# Binding a strand edge and an exposed methionine on a DUF306 protein

This site asks a binder for several kinds of chemistry at once: hydrogen bonds for an exposed stretch of backbone, nonpolar cover for an adjoining methionine-bearing loop, and some accommodation of nearby arginines and a glutamate. The target is a DUF306 domain-containing protein from Mesorhizobium, and the binder is a 92-residue miniprotein. All structures and effects on binding here are computed, not measured.

Target: MFSILLVQAGSKNAEEASGVSLAGTEWRVLELDGKSADTNVTSTLVFDADGAVSGNGGCNAFRGDVDIEGTTMKFGRLASTMMACEDAKSVQEAVFHAALSQTAAYSVQDGNLMLVDAAGKTVARLGAV

Starting binder: QKIMEYRATFEFKNGETTTMDFIFEKKGGEFYILMDYDGFTFEEMREVYNKIYNAAKGSFDNLSFEEFAEIVADLFLESFDDIKSISFEELA

This is the structural model for those sequences.
């Protein structure tokens, strides 16, 4: 490395700044906007190969793409069904989708995936499945 | 499982544009519509989805492109007053 003095941008090697590959991993939402997830609502996020993601928001499955470079993370548009849900599932699902759309960065610590917005606020905390 | 895909292009009165894709799939003999969107919240889309489903209930697998486009356009123009125009194209 040119430790930085990696000139052109360190950007050539930035994709590995986290040191952890997410491909093939599955996560369950534990907190959204600092509030614990409802224990009766399961919201999930799966990182597949080649930048694909899938999951369930609470009652509707979704899929799409994610762009990960170093510690930055941006979800693309997510395709989802939008069936009516019970109130608790509907509320958590909407907040989870908002968190995904706001995500600009991530970190992984002790089995937790933290999704962080552009201002540095944690918008979701997920546990490894 | 994907059967067909339609794209709506929205032009807003302020000149901005966005697209929404509607992906029809069949699993276990049931039809599903997945919506791939931007510029709307998940909650706003859930309300539109319910209206589309109710208008097309029992007919999802019989909707022509033109019937689908008309239903969707009517619902969005009724639900959002900042939309100037909507156009549709068949992707697959």
């Amino acid at each position: 490395m040119f430790s930085i003095l990696l000139v052109q941008a360190g950007s050539k090697n930035a994709e590995e700044a986290s040191g952890v590959s997410l491909a093939g991993t599955e996560w369950r939402v534990l907190e959204l906007d600092g509030k614990s997830a409802d224990t009766n609502v399961t919201s999930t996020l799966v990182f597949d190969a080649d930048g694909a993601v899938s999951g369930n928001g609470g009652c509707n499955a979704f899929r799409g793409d994610v762009d990960i470079e170093g510690t930055t993370m941006k979800f693309g548009r997510l395709a989802s069904t939008m069936m009516a849900c019970e109130d608790a599932k509907s509320v958590q699902e909407a907040v989870f989708h908002a968190a995904l759309s706001q995500t600009a960065a991530y970190s992984v610590q002790d089995g937790n995936l933290m999704l962080v917005d552009a201002a540095g606020k944690t918008v979701a905390r997920l546990g490894a499945v | 499982q994907k059967i067909m895909e339609y794209r709506a292009t929205f032009e807003f009165k302020n000149g901005e544009t966005t697209t929404m894709d509607f992906i029809f799939e069949k699993k276990g003999g049931e039809f599903y519509i997945l919506m791939d969107y931007d510029g709307f919240t998940f909650e706003e889309m859930r309300e539109v989805y319910n209206k589309i489903y109710n208008a097309a209930k029992g007919s999802f697998d019989n909707l022509s492109f033109e019937e689908f486009a008309e239903i969707v356009a009517d619902l969005f123009l009724e639900s959002f007053d900042d939309i100037k125009s909507i156009s549709f194209e068949e992707l697959a």

The binder's third strand pairs with the target at Ser80, while its first helix covers target Met82. Each design mutates the incumbent, the best binder so far, and is compared with it. Residues named here with numbers up to 50 are the binder's; those above 60 are the target's.

## The paired strand and its neighbours

The first design is Asp21→Phe/Tyr37→Gln. Asp21 grazes target Arg77, and Tyr37 rests on Met82. Predicted affinity falls sharply. The model cannot place this binder with confidence, so contacts offer no explanation.

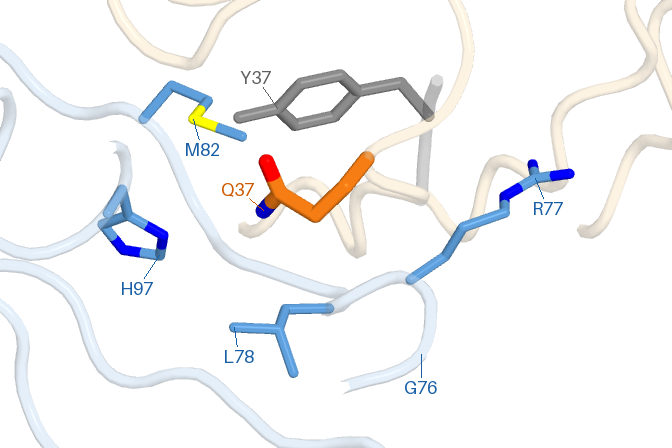
Tyr37→Gln laid onto the earlier pose, with the old side chain gray, the new one orange, and target residues including Arg77, Met82 and His97 blue. The close-ups each come from a single predicted structure, whose polar contacts are dashed; a bond that most other predictions lack is treated as absent in the text.

Leu34→Tyr/Asp36→Phe replaces a leucine lying across Ala79, Ser80 and Thr81 and an aspartate salt-bridged to Arg77. Predicted affinity is far lower. Both rings find packing, but the Asp36 salt bridge goes, as does one between Glu25 and Arg63. Together they may be too bulky for closely paired strands.

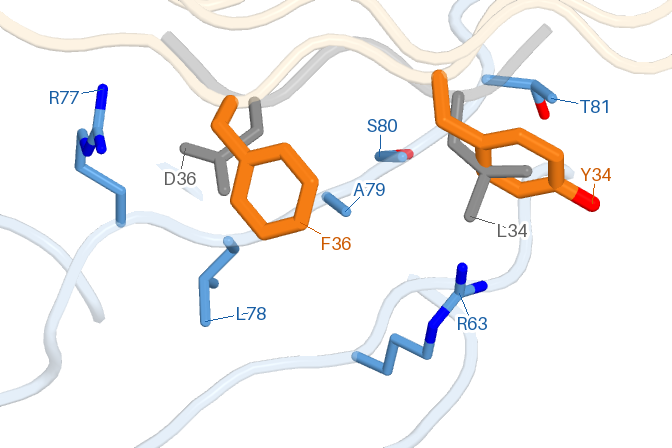
Leu34→Tyr/Asp36→Phe beside target Arg63 and Arg77 through Thr81.

Tyr37→Leu changes that Met82 contact alone. The binder is less likely to bind, by the model. Leu37 meets Ser101 in a shifted pose, and the backbone pairing with Ser80 breaks, suggesting that hydrophobicity alone cannot replace the tyrosine.

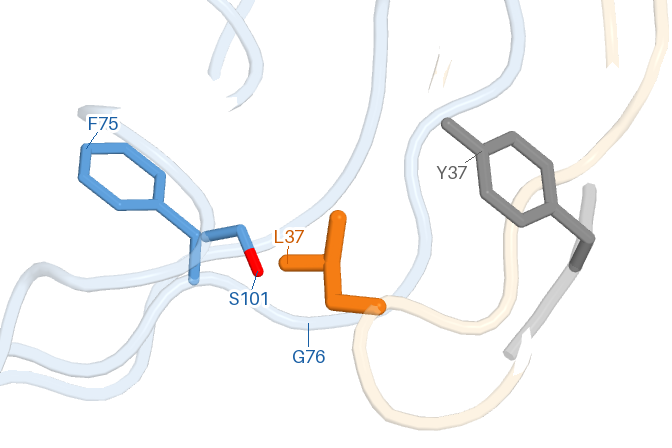
Tyr37→Leu near target Phe75, Gly76 and Ser101, with the old binder laid onto the new pose.

Tyr32→Gln alters a side chain touching Thr81. Predicted affinity is essentially unchanged, and the incumbent stays. Glutamine reaches Thr81 too, so the ring seems dispensable here.

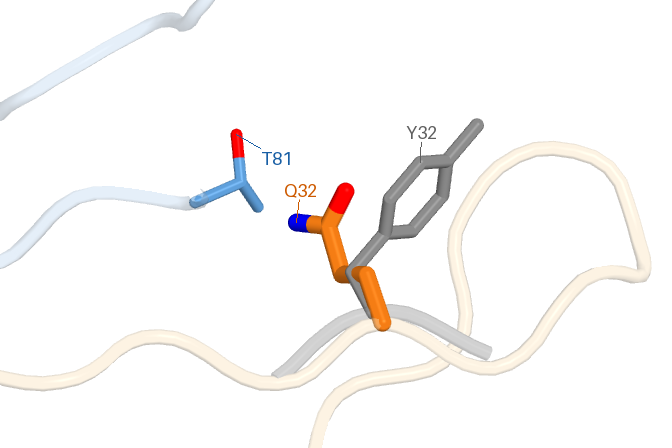
Tyr32→Gln beside target Thr81.

## Where sheet and helix meet the target

Tyr37→Arg/Glu43→Phe changes the tyrosine on Met82 and a helix glutamate against Ala94. Predicted affinity decreases. The binder shifts, Arg37 has no stable partner, and Phe43 only brushes Ser90 and Ala94. Lost cover for Met82 is one plausible cause.

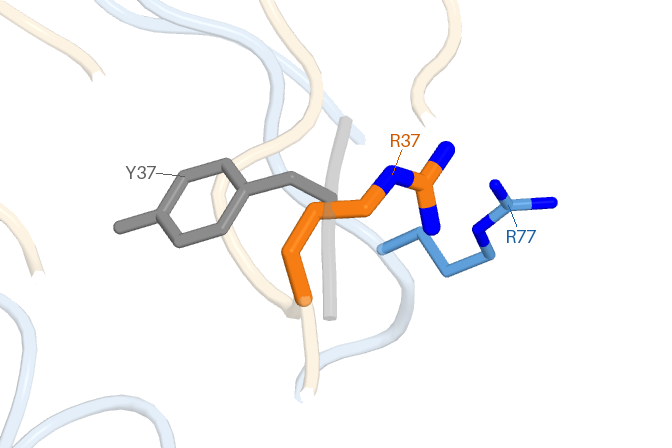
Tyr37→Arg near target Arg77, with the old binder laid onto the new pose.

In Met20→Trp/Glu43→Phe, the same helix mutation accompanies replacement of a methionine that scarcely reaches Arg77. The pair is expected to reduce affinity greatly. Phe43 settles on Ser90, Trp20 makes no lasting contact, and the displaced binder loses Thr19's hydrogen bonds to Arg77. Either large ring could be responsible.

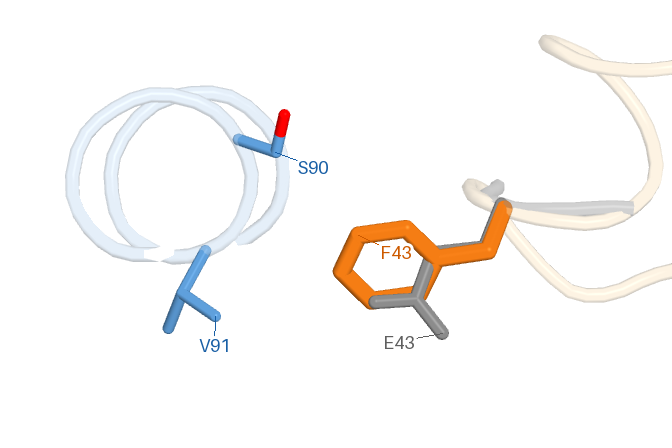
Glu43→Phe near target Ser90 and Val91, with the old binder laid onto the new pose.

Asp36→Asn/Glu43→Thr removes two acids, one paired with Arg77 and one against Ala94. Predicted affinity rises, making this the incumbent. Asn36 still packs against Arg77 and Ala79, while Thr43 hardly reaches Ala94. The salt bridge is apparently expendable, and less charge near target Glu93 may help, but neither mutation is tested alone.

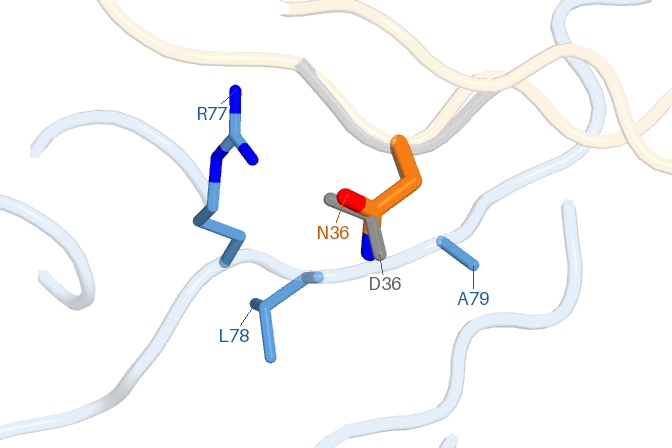
Asp36→Asn beside target Arg77, Leu78 and Ala79.

Glu25→Asn/Asn50→Tyr alters the salt-bridge partner of Arg63 and a residue skimming Met82 and Ala84. By the model, binding becomes much less likely. Neither replacement holds a contact, and Arg46 loses its bridge to Glu93. Giving up two ion pairs probably contributes.

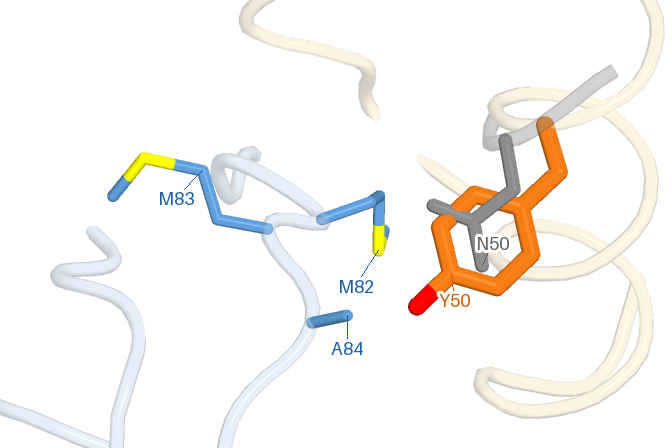
Asn50→Tyr near target Met82, Met83 and Ala84.

Asp38→Gly/Arg46→Lys changes a loop residue against Arg77 and an arginine contacting Met82, Ser90 and Glu93. Predicted affinity is lower. Lysine retains all three partners, but glycine has none, and Met35 comes off Met82. A looser loop or the missing guanidinium could explain the loss.

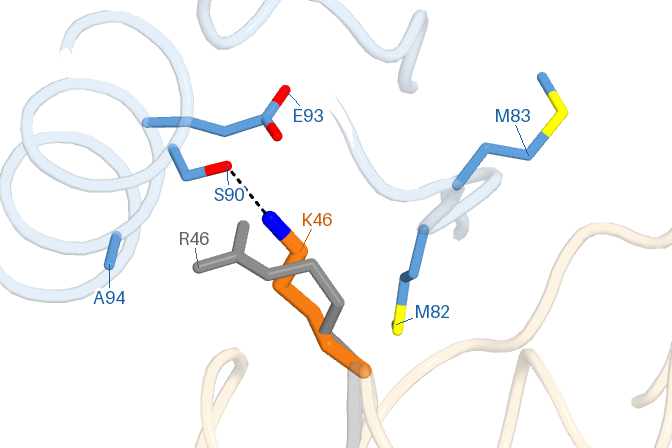
Arg46→Lys among target Met82, Met83, Ser90, Glu93 and Ala94.

Tyr32→Phe removes the hydroxyl from a residue now touching Thr81 and Met83. Predicted affinity falls. Phenylalanine keeps only Thr81, and this peripheral position may prefer a polar tip.

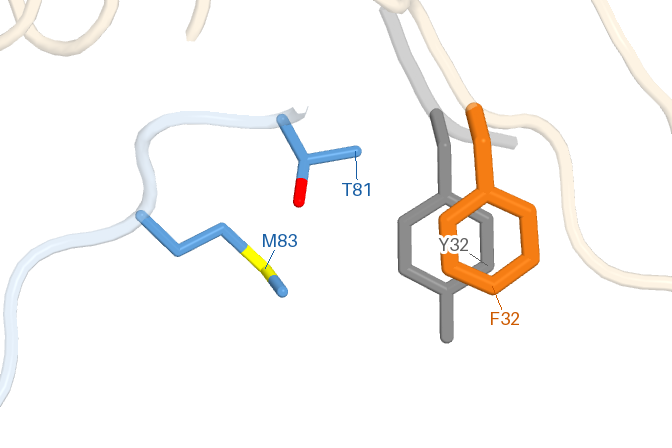
Tyr32→Phe beside target Thr81 and Met83.

Thr43→Met lengthens a side chain just within reach of Ala94. The predicted drop in affinity is large. Methionine does pack against Ala94, but Arg46 leaves Ser90 and Leu34 leaves Thr81. The added bulk perhaps disturbs how the helix sits, which would also fit both Phe43 designs.

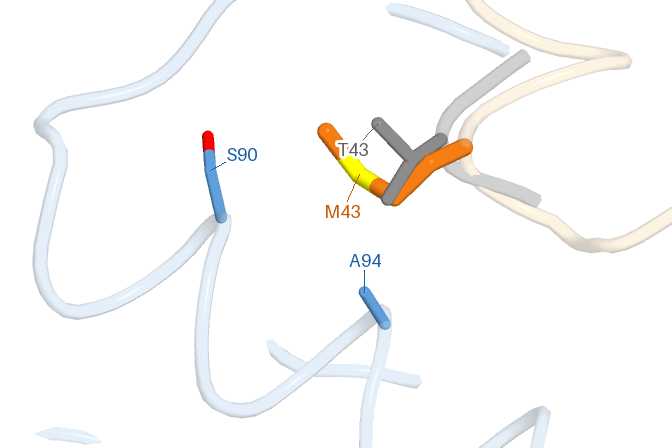
Thr43→Met beside target Ser90 and Ala94.

## Around Arg77 and the methionine loop

Tyr37→Lys puts a flexible cation where the ring meets Met82. Predicted affinity decreases steeply. Lysine instead hydrogen-bonds to the backbone of Phe75, and Ile-free strand 2 loses the Thr19 backbone bond to Arg77. As with leucine and arginine here, the Met82 contact is gone, pointing to a need for tyrosine's shape.

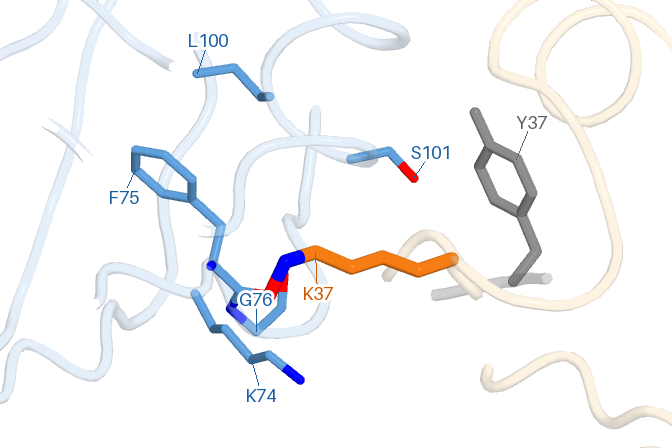
Tyr37→Lys near target Lys74, Phe75, Gly76, Leu100 and Ser101, with the old binder laid onto the new pose.

Ile33→Asp/Met35→His replaces an isoleucine grazing Ser80 and Thr81 and the methionine that pairs with Ser80 and packs against Met82. This binder is far less likely to bind, by the model. Asp33 takes over the Ser80 pairing and His35 meets Arg77. Making both positions polar appears to push the strand out of register.

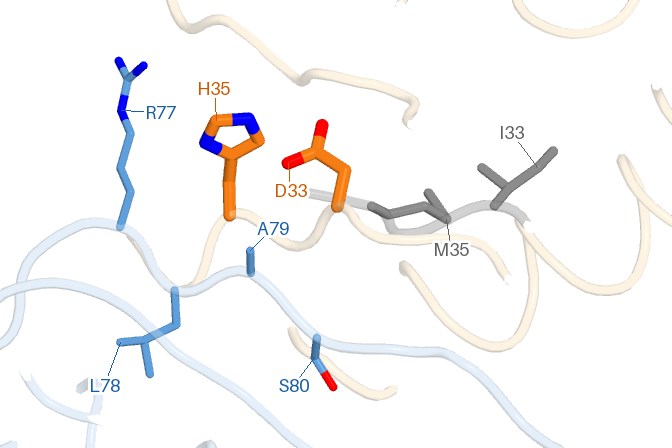
Ile33→Asp/Met35→His along target Arg77 through Ser80, with the old binder laid onto the new pose.

Thr19→Ile/Tyr49→Trp changes a threonine hydrogen-bonded to Arg77 and a ring on Met82. Predicted affinity increases, and both mutations carry forward. Ile19 keeps the backbone hydrogen bond and packs against Arg77, while Trp49 covers Met82. Asp21 now bridges to Arg77, binder Arg7 approaches it, and Tyr32 leaves Thr81. Added nonpolar surface at either site may account for the gain.

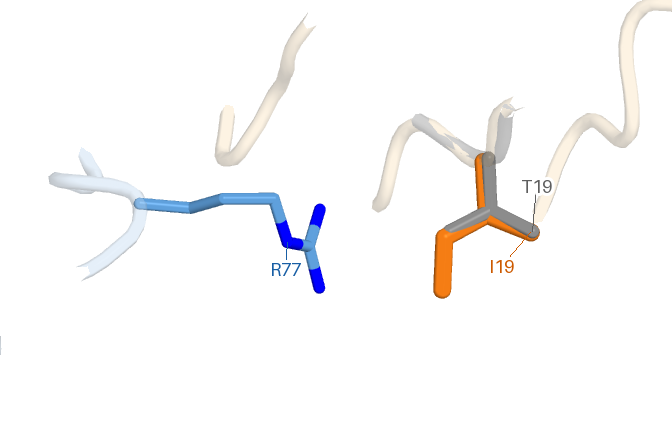
Thr19→Ile beside target Arg77.

Arg46→Tyr replaces a residue hydrogen-bonded to the Ser90 backbone and salt-bridged to Glu93. The mutation is expected to reduce affinity. Tyrosine lies against Met82 and Ala84, but this packing apparently cannot repay the lost polar interactions.

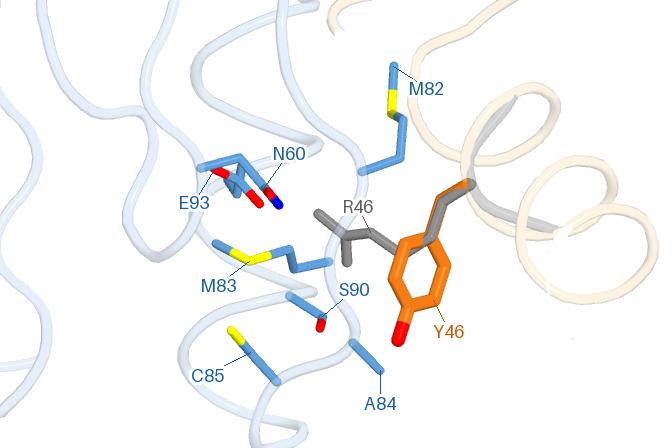
Arg46→Tyr near target Met82, Met83, Ala84, Ser90 and Glu93.

Tyr32→Gln returns, now with the tyrosine making no consistent target contact. Predicted affinity is higher, and this becomes the incumbent. Glutamine reaches Thr81, which may be why a previously neutral mutation helps: this time it restores a contact.

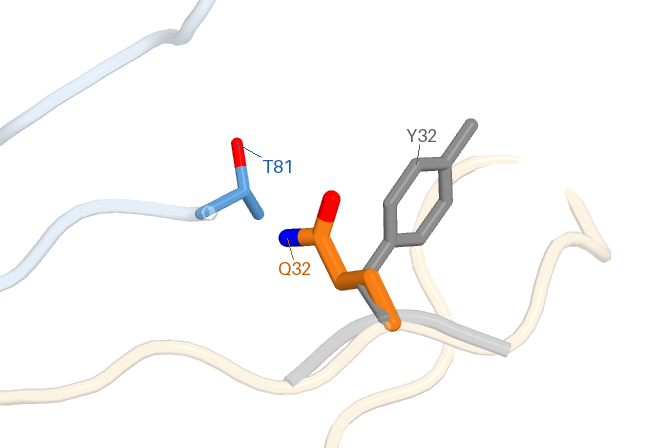
Tyr32→Gln near target Thr81.

Phe42→Lys replaces a ring nestled among Met82, Glu93, Ala94 and His97. Predicted affinity falls a long way. Lysine only grazes Met82, and Met35 loses that residue too, suggesting that the ring organizes a hydrophobic cluster.

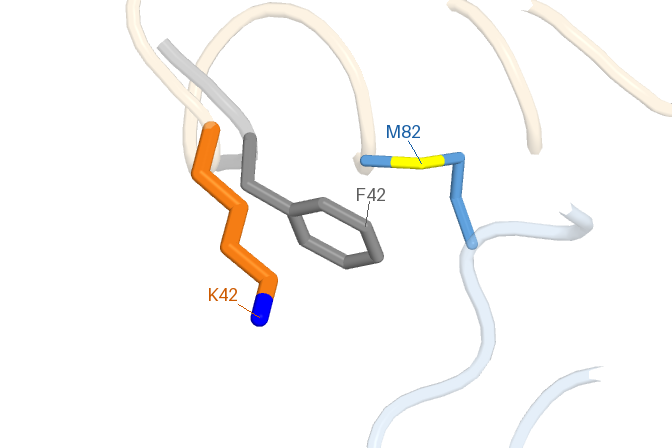
Phe42→Lys near target Met82, with the old binder laid onto the new pose.

Met35→Val shortens the residue that pairs with Ser80 and touches Met82. This is expected to enhance affinity, and it joins the incumbent. Valine keeps both contacts, while Arg46 leaves Ser90 and Glu93 to hydrogen-bond with the Met82 and Met83 backbone. A compact, β-branched residue may steady the strand and let the loop settle closer.

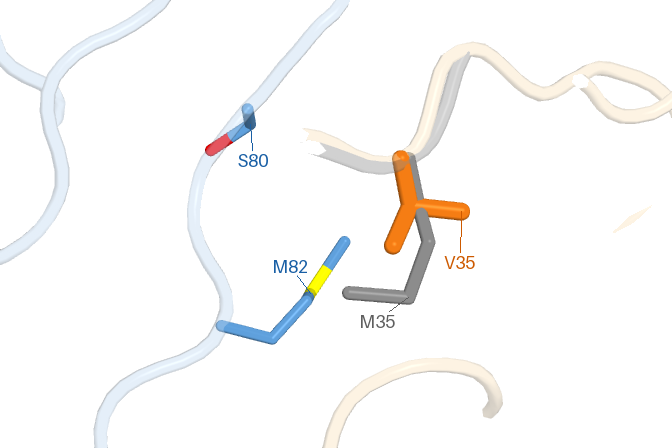
Met35→Val beside target Ser80 and Met82.

Arg7→Ile/Ile23→Val removes a positive charge near Arg77 and trims a residue brushing Arg63 and Ala79. The model makes binding less likely. Ile7 has no regular partner, Val23 only skims Arg63, and Arg46 drifts from Met82 back to Ser90. The local contacts do not explain why, since relieving repulsion should help.

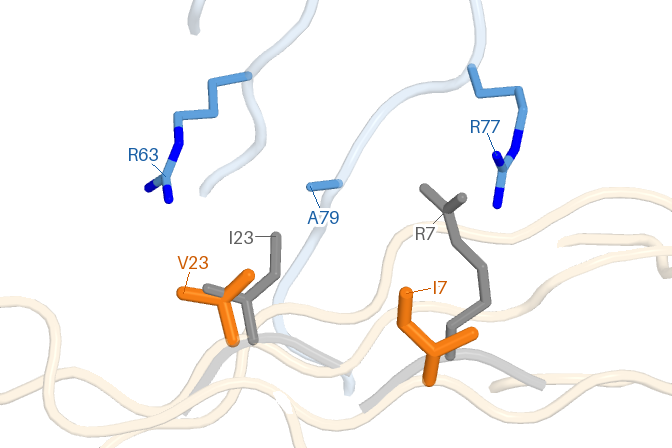
Arg7→Ile/Ile23→Val near target Arg63, Arg77 and Ala79.

## What the site asks of a binder

The best design carries Thr19→Ile/Tyr32→Gln/Met35→Val/Asp36→Asn/Glu43→Thr/Tyr49→Trp. Its predicted affinity is far higher than that of the starting binder, and its interface is modelled with confidence.

Final binder: QKIMEYRATFEFKNGETTIMDFIFEKKGGEFQILVNYDGFTFTEMREVWNKIYNAAKGSFDNLSFEEFAEIVADLFLESFDDIKSISFEELA

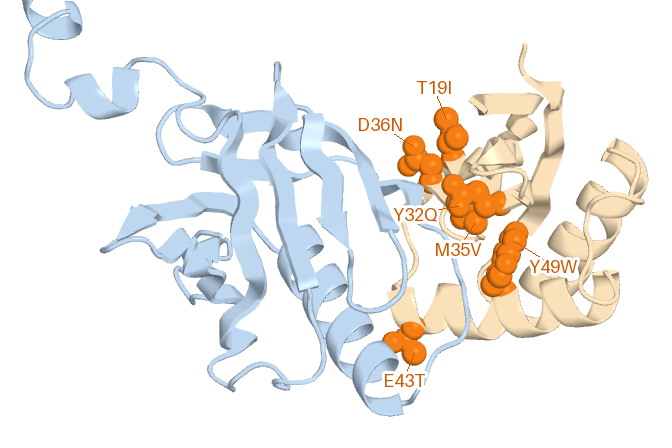
The final complex, with the target pale blue, the binder pale orange and side chains that differ from the start as orange spheres.

The predictions favor a strand held in register at target Ser80, with compact, nonpolar Val35 making the pairing and Leu34 lying alongside. Target Met82 wants an enclosure of Val35, Met45 and the aromatics Tyr37, Phe42 and Trp49. Arginine is preferred at binder position 46, where it can hydrogen-bond to the target loop's backbone.

Around target Arg77, the favored arrangement combines packing and backbone hydrogen bonds from Ile19 and Asn36 with the acids Asp21 and Asp38, while Glu25 pairs with Arg63. Support for these residues comes from paired mutations, so their individual worth is uncertain. At the rim, the model prefers a small residue at 43 and glutamine at 32, although Gln32 has no steady target contact in the final complex.

The predictions argue against replacing the rings at 37 or 42, adding bulk at 43, putting large aromatics at both 34 and 36, or making 33 and 35 polar together. A new contact is seldom favored if it disturbs the strand pairing or uncovers Met82.